# A nanobody against a Flavobacteriales DUF493 protein

The surface this nanobody covered was a pair of β-strands, their adjoining loops and the edge of a helix, where exposed hydrophobic side chains lay among charged ones. The target was a DUF493 domain-containing protein from Flavobacteriales, possibly just one domain of it.

Target sequence: MEEFEGLKVQLEQTDFPQVYFFKFIVPNKNDNVARVSALYSSDTQVQMKPSSSGKFISMSAKQVMLSADEIISIYKKASAIEGIISL

Starting nanobody: QVQLVETGGGSVQAGDSLTLSCAASERISSFDAVGWYRQVPGKEREPVAALRIADGITNYADSVEGRFTISRDNAKNTMYLRMSSLKPEDTAVYYCAAIRRRTSDSIYVYWGQGTQVTVSS

Predicted starting complex, target first:
Amino acid sequence: MEEFEGLKVQLEQTDFPQVYFFKFIVPNKNDNVARVSALYSSDTQVQMKPSSSGKFISMSAKQVMLSADEIISIYKKASAIEGIISL
Amino acid sequence: QVQLVETGGGSVQAGDSLTLSCAASERISSFDAVGWYRQVPGKEREPVAALRIADGITNYADSVEGRFTISRDNAKNTMYLRMSSLKPEDTAVYYCAAIRRRTSDSIYVYWGQGTQVTVSS
Repeated sequence: MEEFEGLKVQLEQTDFPQVYFFKFIVPNKNDNVARVSALYSSDTQVQMKPSSSGKFISMSAKQVMLSADEIISIYKKASAIEGIISL
Repeated sequence: QVQLVETGGGSVQAGDSLTLSCAASERISSFDAVGWYRQVPGKEREPVAALRIADGITNYADSVEGRFTISRDNAKNTMYLRMSSLKPEDTAVYYCAAIRRRTSDSIYVYWGQGTQVTVSS
């Protein structure tokens, strides 16, 4: 499915390289923080904030992205995480 | 001021190989990423290959995957684009780029002057 086609078209209208802001919300389970963190380069700082109930974790990162396809690849990998919300 | 100087461009025949070099005035390890972009007159500049410095991960455009290789030699402060199995559609001006984070929201991008690659059939 081409679920990211609209985003790719939008991204291709911007200049690269650029800093891109990723924000994901994941269920608060042991391995989800590690799985989201692994999407990024080892030098990318990831900020985490639990929800008020503690059931979810908001995970934000700003990473230099070199092409639209590189951004789309991160969203595709993230989509494999059960219960993830991509913002 | 970071300076990037490309060399190695030229005219070749389809099927040939060519290696581009990009010498940097600073250590390659000081950047967050380095890469090659290309531009055909009348079209937007497009990514070709990129190398993330922290983890060494490479990324290639689909049109060049399996034919082009980005690499670096830290001792020489030089990055390379090895191009094999060249096709007429690879004809473009090739630019090297080095990227350094400025703030959490901004970057410095340093561009070389560009080097012409022309592939004849």

All structures and binding outcomes here came from computation, and none was measured. Numbering runs sequentially along each chain rather than following an antibody scheme. Each round made one swap in the best design so far and was compared with that design.

## CDR3 along the target's strands

In round 1, with Arg101→Leu, the binder was expected to bind much less tightly. This CDR3 arginine had donated a hydrogen bond to the backbone of the target's Lys62, something leucine's side chain cannot do. The variant had no reliable docked position, so blaming that bond is an inference.

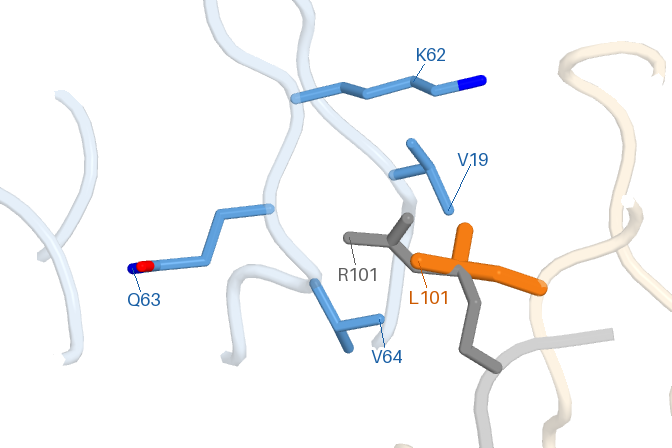
Arg101→Leu near the target's Val19, Lys62, Gln63 and Val64, with the old side chain gray, the new one orange and target residues blue. Only one of the repeated predictions is pictured each time, with dashes for its possible hydrogen bonds; only those that persist from model to model count as bonds in the text.

The binder with Ser104→Lys, in round 2, was predicted to underperform the starting design. The serine had only grazed the target's Val19 and Lys62, and the lysine variant could not be placed with confidence. A long, positive side chain may have been repelled by Lys62, which already formed a salt bridge with the binder's Asp105.

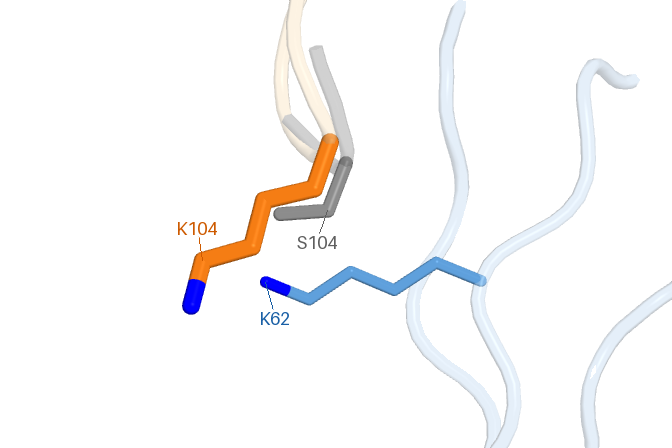
Ser104→Lys beside the target's Lys62.

As for Ile107→Phe in round 3, the modelled binder ended up binding far worse. Isoleucine had nestled against the target's Pro17, Gln18 and Val64. With phenylalanine the binding arrangement became uncertain, perhaps because a rigid ring was too large for that space.

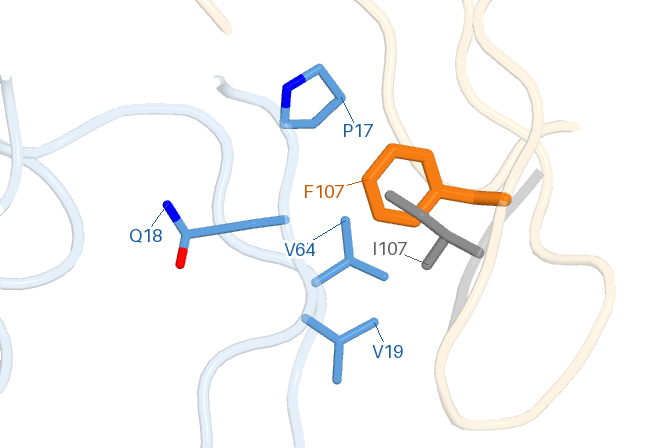
Ile107→Phe among the target's Pro17, Gln18, Val19 and Val64.

## CDR2 and CDR1 around Leu66 and Asp43

Round 4 brought Arg52→Asn, which sharply lowered predicted affinity. This CDR2 arginine had formed a salt bridge with the target's Glu70, hydrogen-bonded to Ser41 and the Val64 backbone, and leaned on Gln63. Short, neutral asparagine probably could not span those partners, and no trustworthy complex emerged.

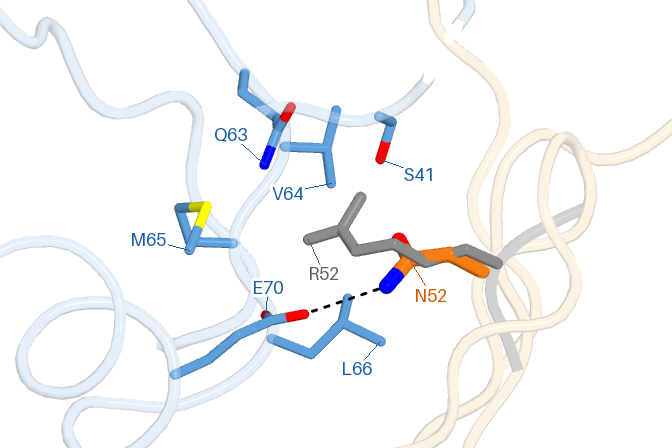
Arg52→Asn near the target's Ser41, Gln63, Val64 and Glu70.

With Ala50→Phe in round 5, the binder held the target less firmly in the model. Alanine's methyl group had rested directly on the target's Leu66, suggesting little room for a ring. The variant's placement was too uncertain to confirm a clash.

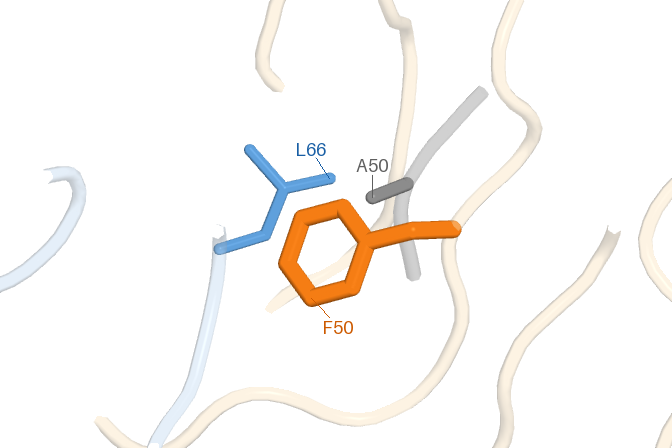
Ala50→Phe next to the target's Leu66.

The Asp32→Asn variant of round 6 was predicted to leave the binder about as able to bind as before. The CDR1 aspartate had sat near the target's Asp43, while neutral asparagine just brushed Asp43 and Val64. Removing the like charge brought no clear gain, so that repulsion was probably minor. The starting design remained the best design so far.

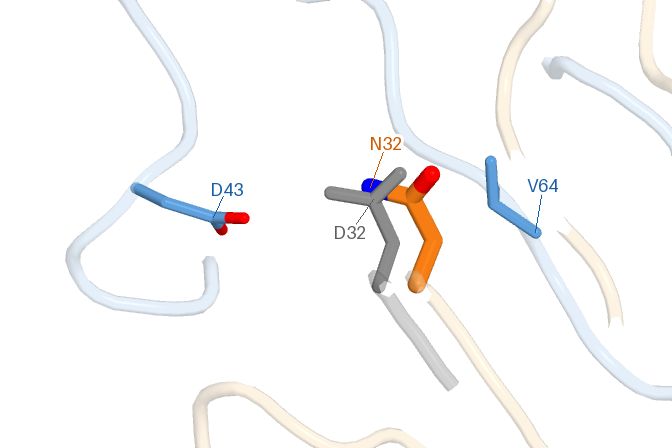
Asp32→Asn near the target's Asp43 and Val64.

## CDR3 around Pro17

With Val109→Thr in round 7, the binder was expected to bind more tightly, and the swap was kept. Valine had touched the target's Pro17, whereas threonine made no lasting target contact. The contacts did not explain the gain, though a similarly shaped but more polar residue might suit a partly exposed position.

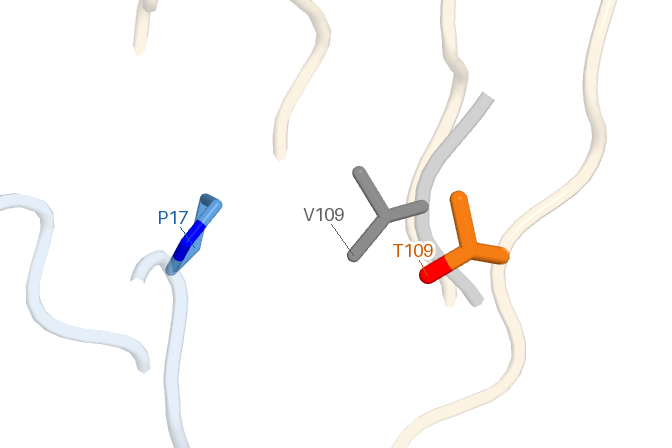
Val109→Thr near the target's Pro17.

The binder with Ile99→Phe, in round 8, was computed to outbind the best design so far, and this swap was carried forward too. Both residues lay against the target's Pro17, but aromatic faces stack particularly well on proline rings. The binder's Ile107 also gained contact with Pro17, Gln18 and Val19, so phenylalanine may have helped seat the loop.

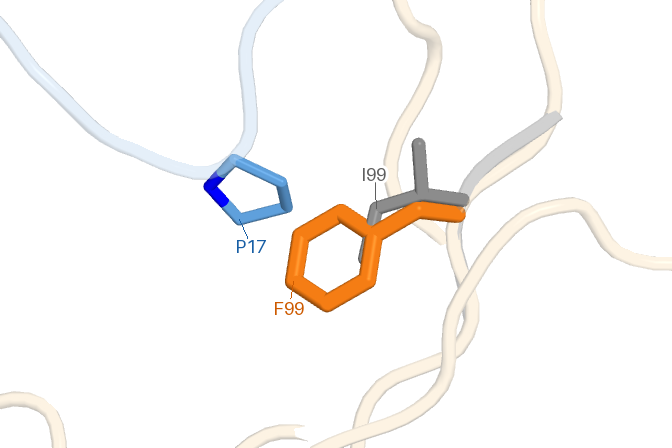
Ile99→Phe against the target's Pro17.

As for Ser106→Gly in round 9, the binder ended up with about the same predicted affinity, and serine stayed. Either residue only skimmed the target's Val19, so the hydroxyl apparently contributed little.

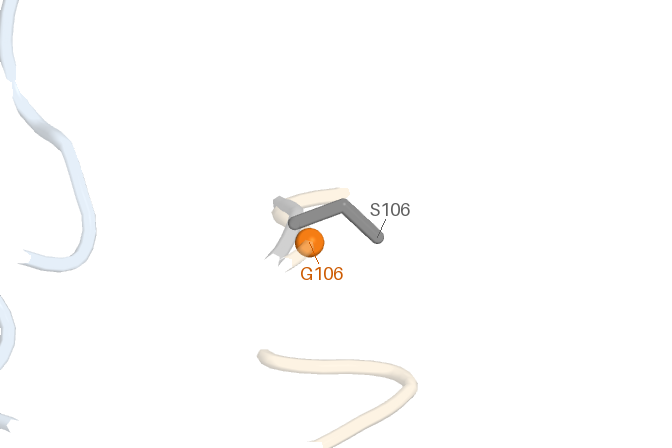
Ser106→Gly, with no target residue close enough to be drawn.

## CDR1 facing Val64

Round 10's swap, Ala33→Asp, greatly lowered computed affinity. Alanine had been in light contact with the target's Pro17, Val64 and Leu66, and the variant found no convincing fit. Aspartate probably crowded this nonpolar spot, and a charge buried there would also have to give up its water.

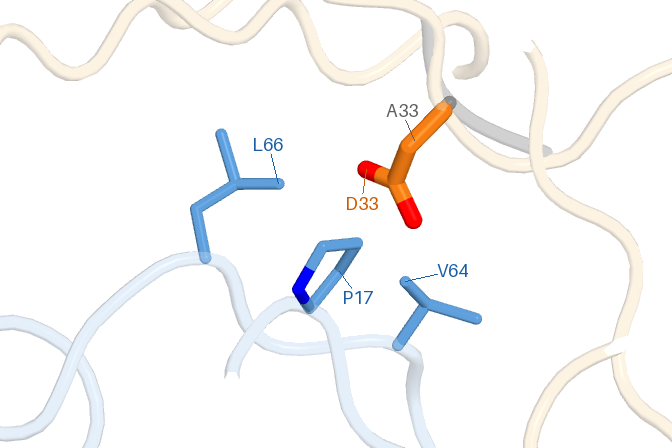
Ala33→Asp, laid onto the earlier design's pose, near the target's Pro17, Val64 and Leu66.

With Asp32→Ile in round 11, the modelled binder held the target less firmly. By now the aspartate lay against the target's Val64, as did isoleucine, but the swap shifted the whole nanobody. The binder's Ala33 picked up contact with Val64, its Tyr37 with Pro17 and its Pro47 with Asp15.

In exchange, the binder lost hydrogen bonds from Tyr37 to the target's Phe16 backbone and from Asp55 to Ser41, along with Arg101's contact with Val19. The new packing apparently did not make up for those losses.

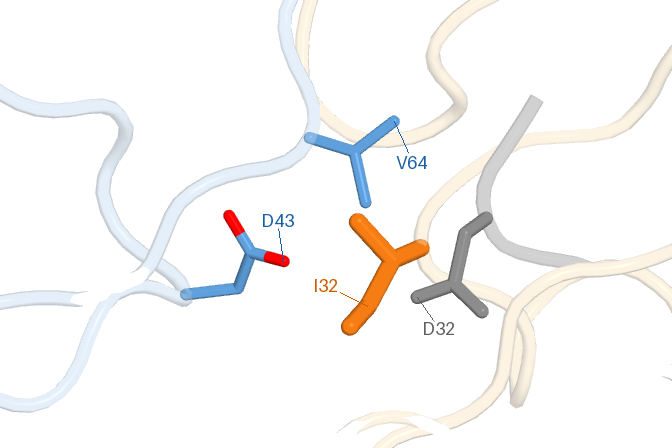
Asp32→Ile near the target's Asp43 and Val64.

## The two flanks of CDR3

The Phe99→Pro variant of round 12 was predicted to leave the binder far less able to bind. Proline still met the target's Pro17, but the binder's Ile107 no longer did. Proline offers no aromatic face and constrains the backbone, and either could have unsettled the loop.

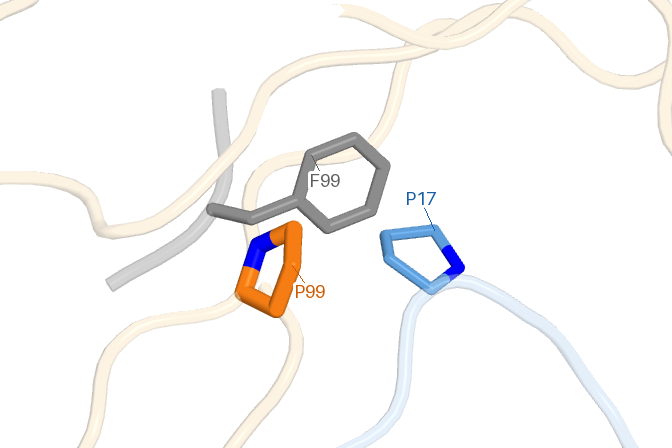
Phe99→Pro against the target's Pro17.

With Tyr108→Glu in round 13, the binder was expected to bind far less tightly. Neither residue made sustained contact with the target, yet neighbouring Ile107 lost touch with the target's Val64. The tyrosine may have been supporting the shape of CDR3, which would let it matter from outside the interface.

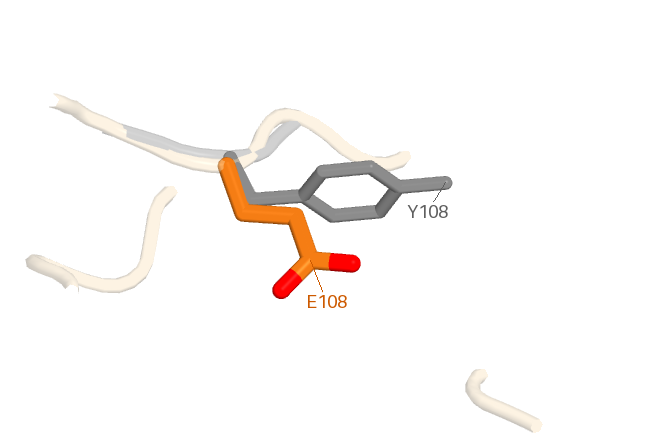
Tyr108→Glu, with no target residue near enough to be shown.

The binder with Phe99→Leu, in round 14, fell far short of the best design so far in the prediction. Leucine kept the contact with the target's Pro17, so lost contacts could not account for the drop. With isoleucine, proline and leucine all trailing phenylalanine, the aromatic ring itself seemed to matter.

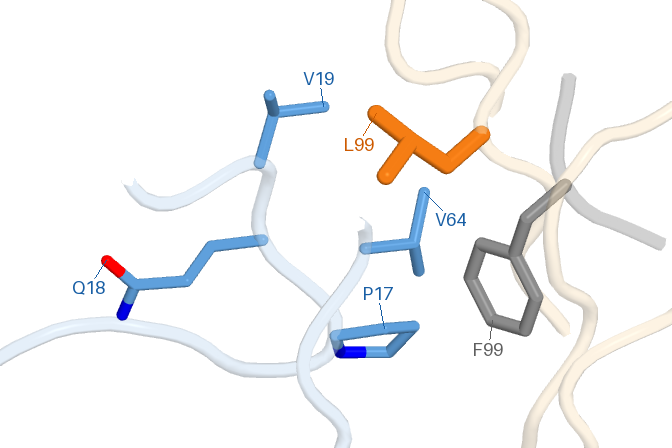
Phe99→Leu near the target's Pro17, Gln18, Val19 and Val64.

## The CDR loops around Val64 and Leu66

As for Ala33→Met in round 15, the binder ended up binding far worse in the model. Alanine's light touch on the target's Pro17, Val64 and Leu66 might have suggested a cavity to fill, but the methionine variant could not be docked reliably. Since both a charged and a hydrophobic replacement fared badly, size was the likeliest common problem.

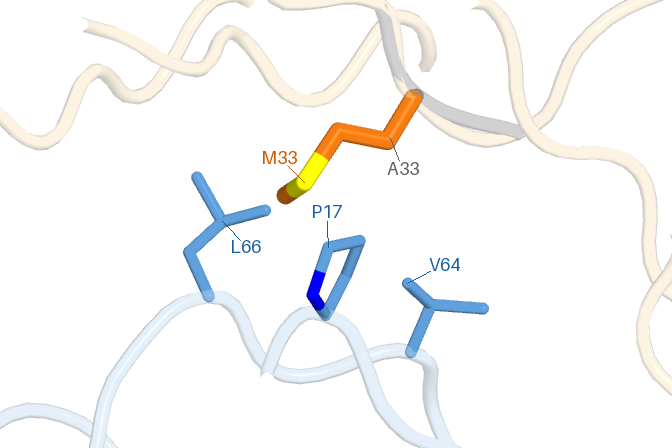
Ala33→Met, laid onto the earlier design's pose, beside the target's Pro17, Val64 and Leu66.

Round 16 tried Arg52→Phe, which cut predicted affinity steeply. In this design, arginine lay along the target's Leu66 while still bonding to the Val64 backbone and Glu70. A ring could replace neither polar interaction, and the variant's position was unresolved. Together with the asparagine result, this suggested a need for both reach and positive charge.

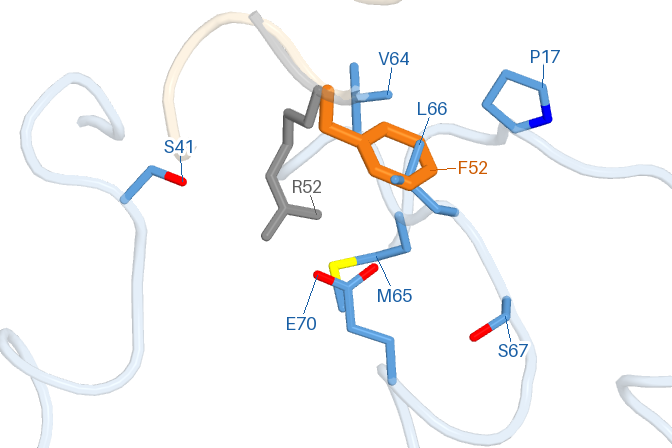
Arg52→Phe, laid onto the earlier design's pose, near the target's Val64, Leu66 and Glu70.

With Arg101→Gln in round 17, the binder was computed to hold the target less firmly. Glutamine retained arginine's contact with the target's Val19 but lost both Val64 and the hydrogen bond to the Lys62 backbone. A new contact between the binder's Asp55 and the target's Ser41 did not compensate. Like leucine earlier, glutamine probably lacked the reach to make that bond.

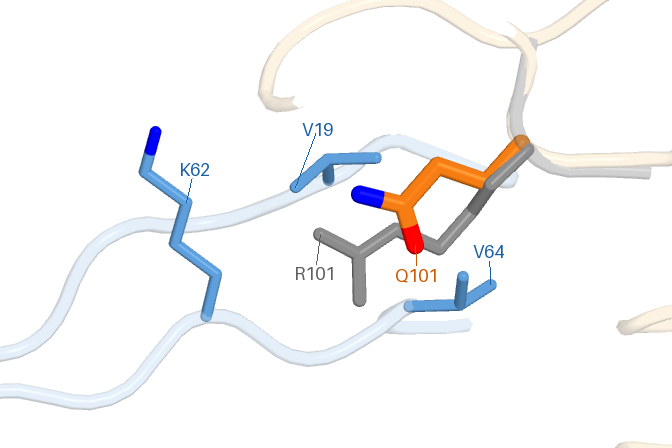
Arg101→Gln near the target's Val19, Lys62 and Val64.

The Asn59→Trp variant of round 18 was predicted to leave the binder about equally able to bind, and it was not kept. This CDR2 asparagine had touched the target's Leu66, and tryptophan extended that contact to Ser67. Meanwhile, the binder's Arg101 lost its hydrogen bond to the Lys62 backbone, so gain and loss may have cancelled.

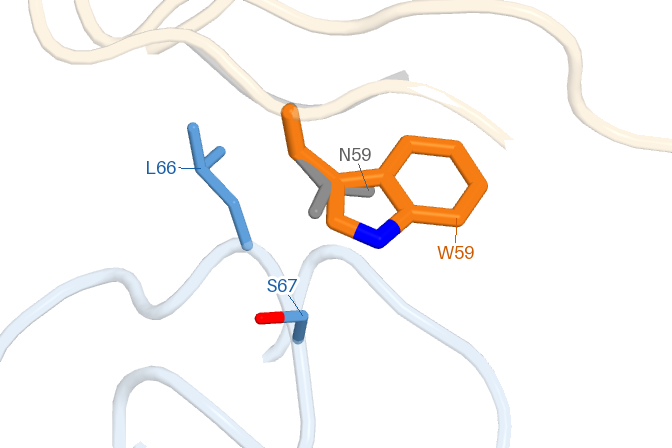
Asn59→Trp beside the target's Leu66 and Ser67.

With Ile107→Leu in round 19, the binder was expected to bind more tightly, and the swap was adopted. Leucine touched the same target residues as isoleucine: Pro17, Gln18, Val19 and Val64. Elsewhere, the binder's Asp55 traded its hydrogen bond to Ser41 for simple contact. These contacts gave no clear reason for the gain, though leucine's different branching may have fitted better without adding phenylalanine's bulk.

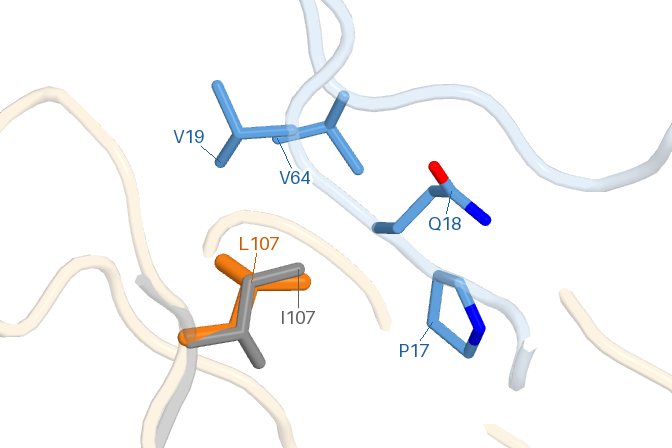
Ile107→Leu among the target's Pro17, Gln18, Val19 and Val64.

## The assembled interface

The best design overall carried Ile99→Phe + Ile107→Leu + Val109→Thr. It was predicted to bind far better than the starting nanobody, and its interface was modelled with confidence.

Final nanobody: QVQLVETGGGSVQAGDSLTLSCAASERISSFDAVGWYRQVPGKEREPVAALRIADGITNYADSVEGRFTISRDNAKNTMYLRMSSLKPEDTAVYYCAAFRRRTSDSLYTYWGQGTQVTVSS

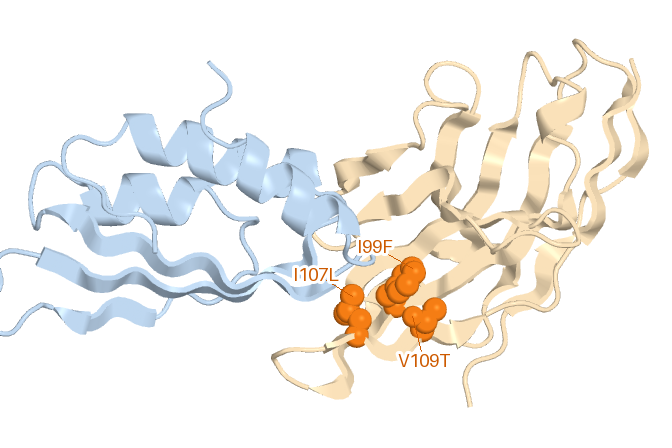
The whole final complex, with the target pale blue, the binder pale orange and the side chains that differ from the start as orange spheres.

What this target wanted, going by the predictions, was close-fitting cover for Pro17, Val19, Val64 and Leu66, bordered by polar anchors. On the binder, the predictions favored aromatic Phe99 against Pro17, medium-sized aliphatic Leu107 beside it, and threonine over valine at 109. They also favored long, positive side chains at 52 and 101, with Arg52 reaching the target's Glu70 and Val64 backbone, and Arg101 its Lys62 backbone.

The binder's Asp105 and Ser104 also bonded to the target's Lys62, and its Tyr37 to the Phe16 backbone, though Asp105 and Tyr37 were never swapped. Asparagine at 32, glycine at 106 and tryptophan at 59 were tolerated without predicted benefit.

The predictions argued against enlarging the binder's Ala33 or Ala50, replacing either arginine anchor, or giving up the aromatic ring at 99. They also disfavored phenylalanine at 107, lysine at 104, isoleucine at 32 and glutamate in place of Tyr108, even though that tyrosine made no steady contact with the target.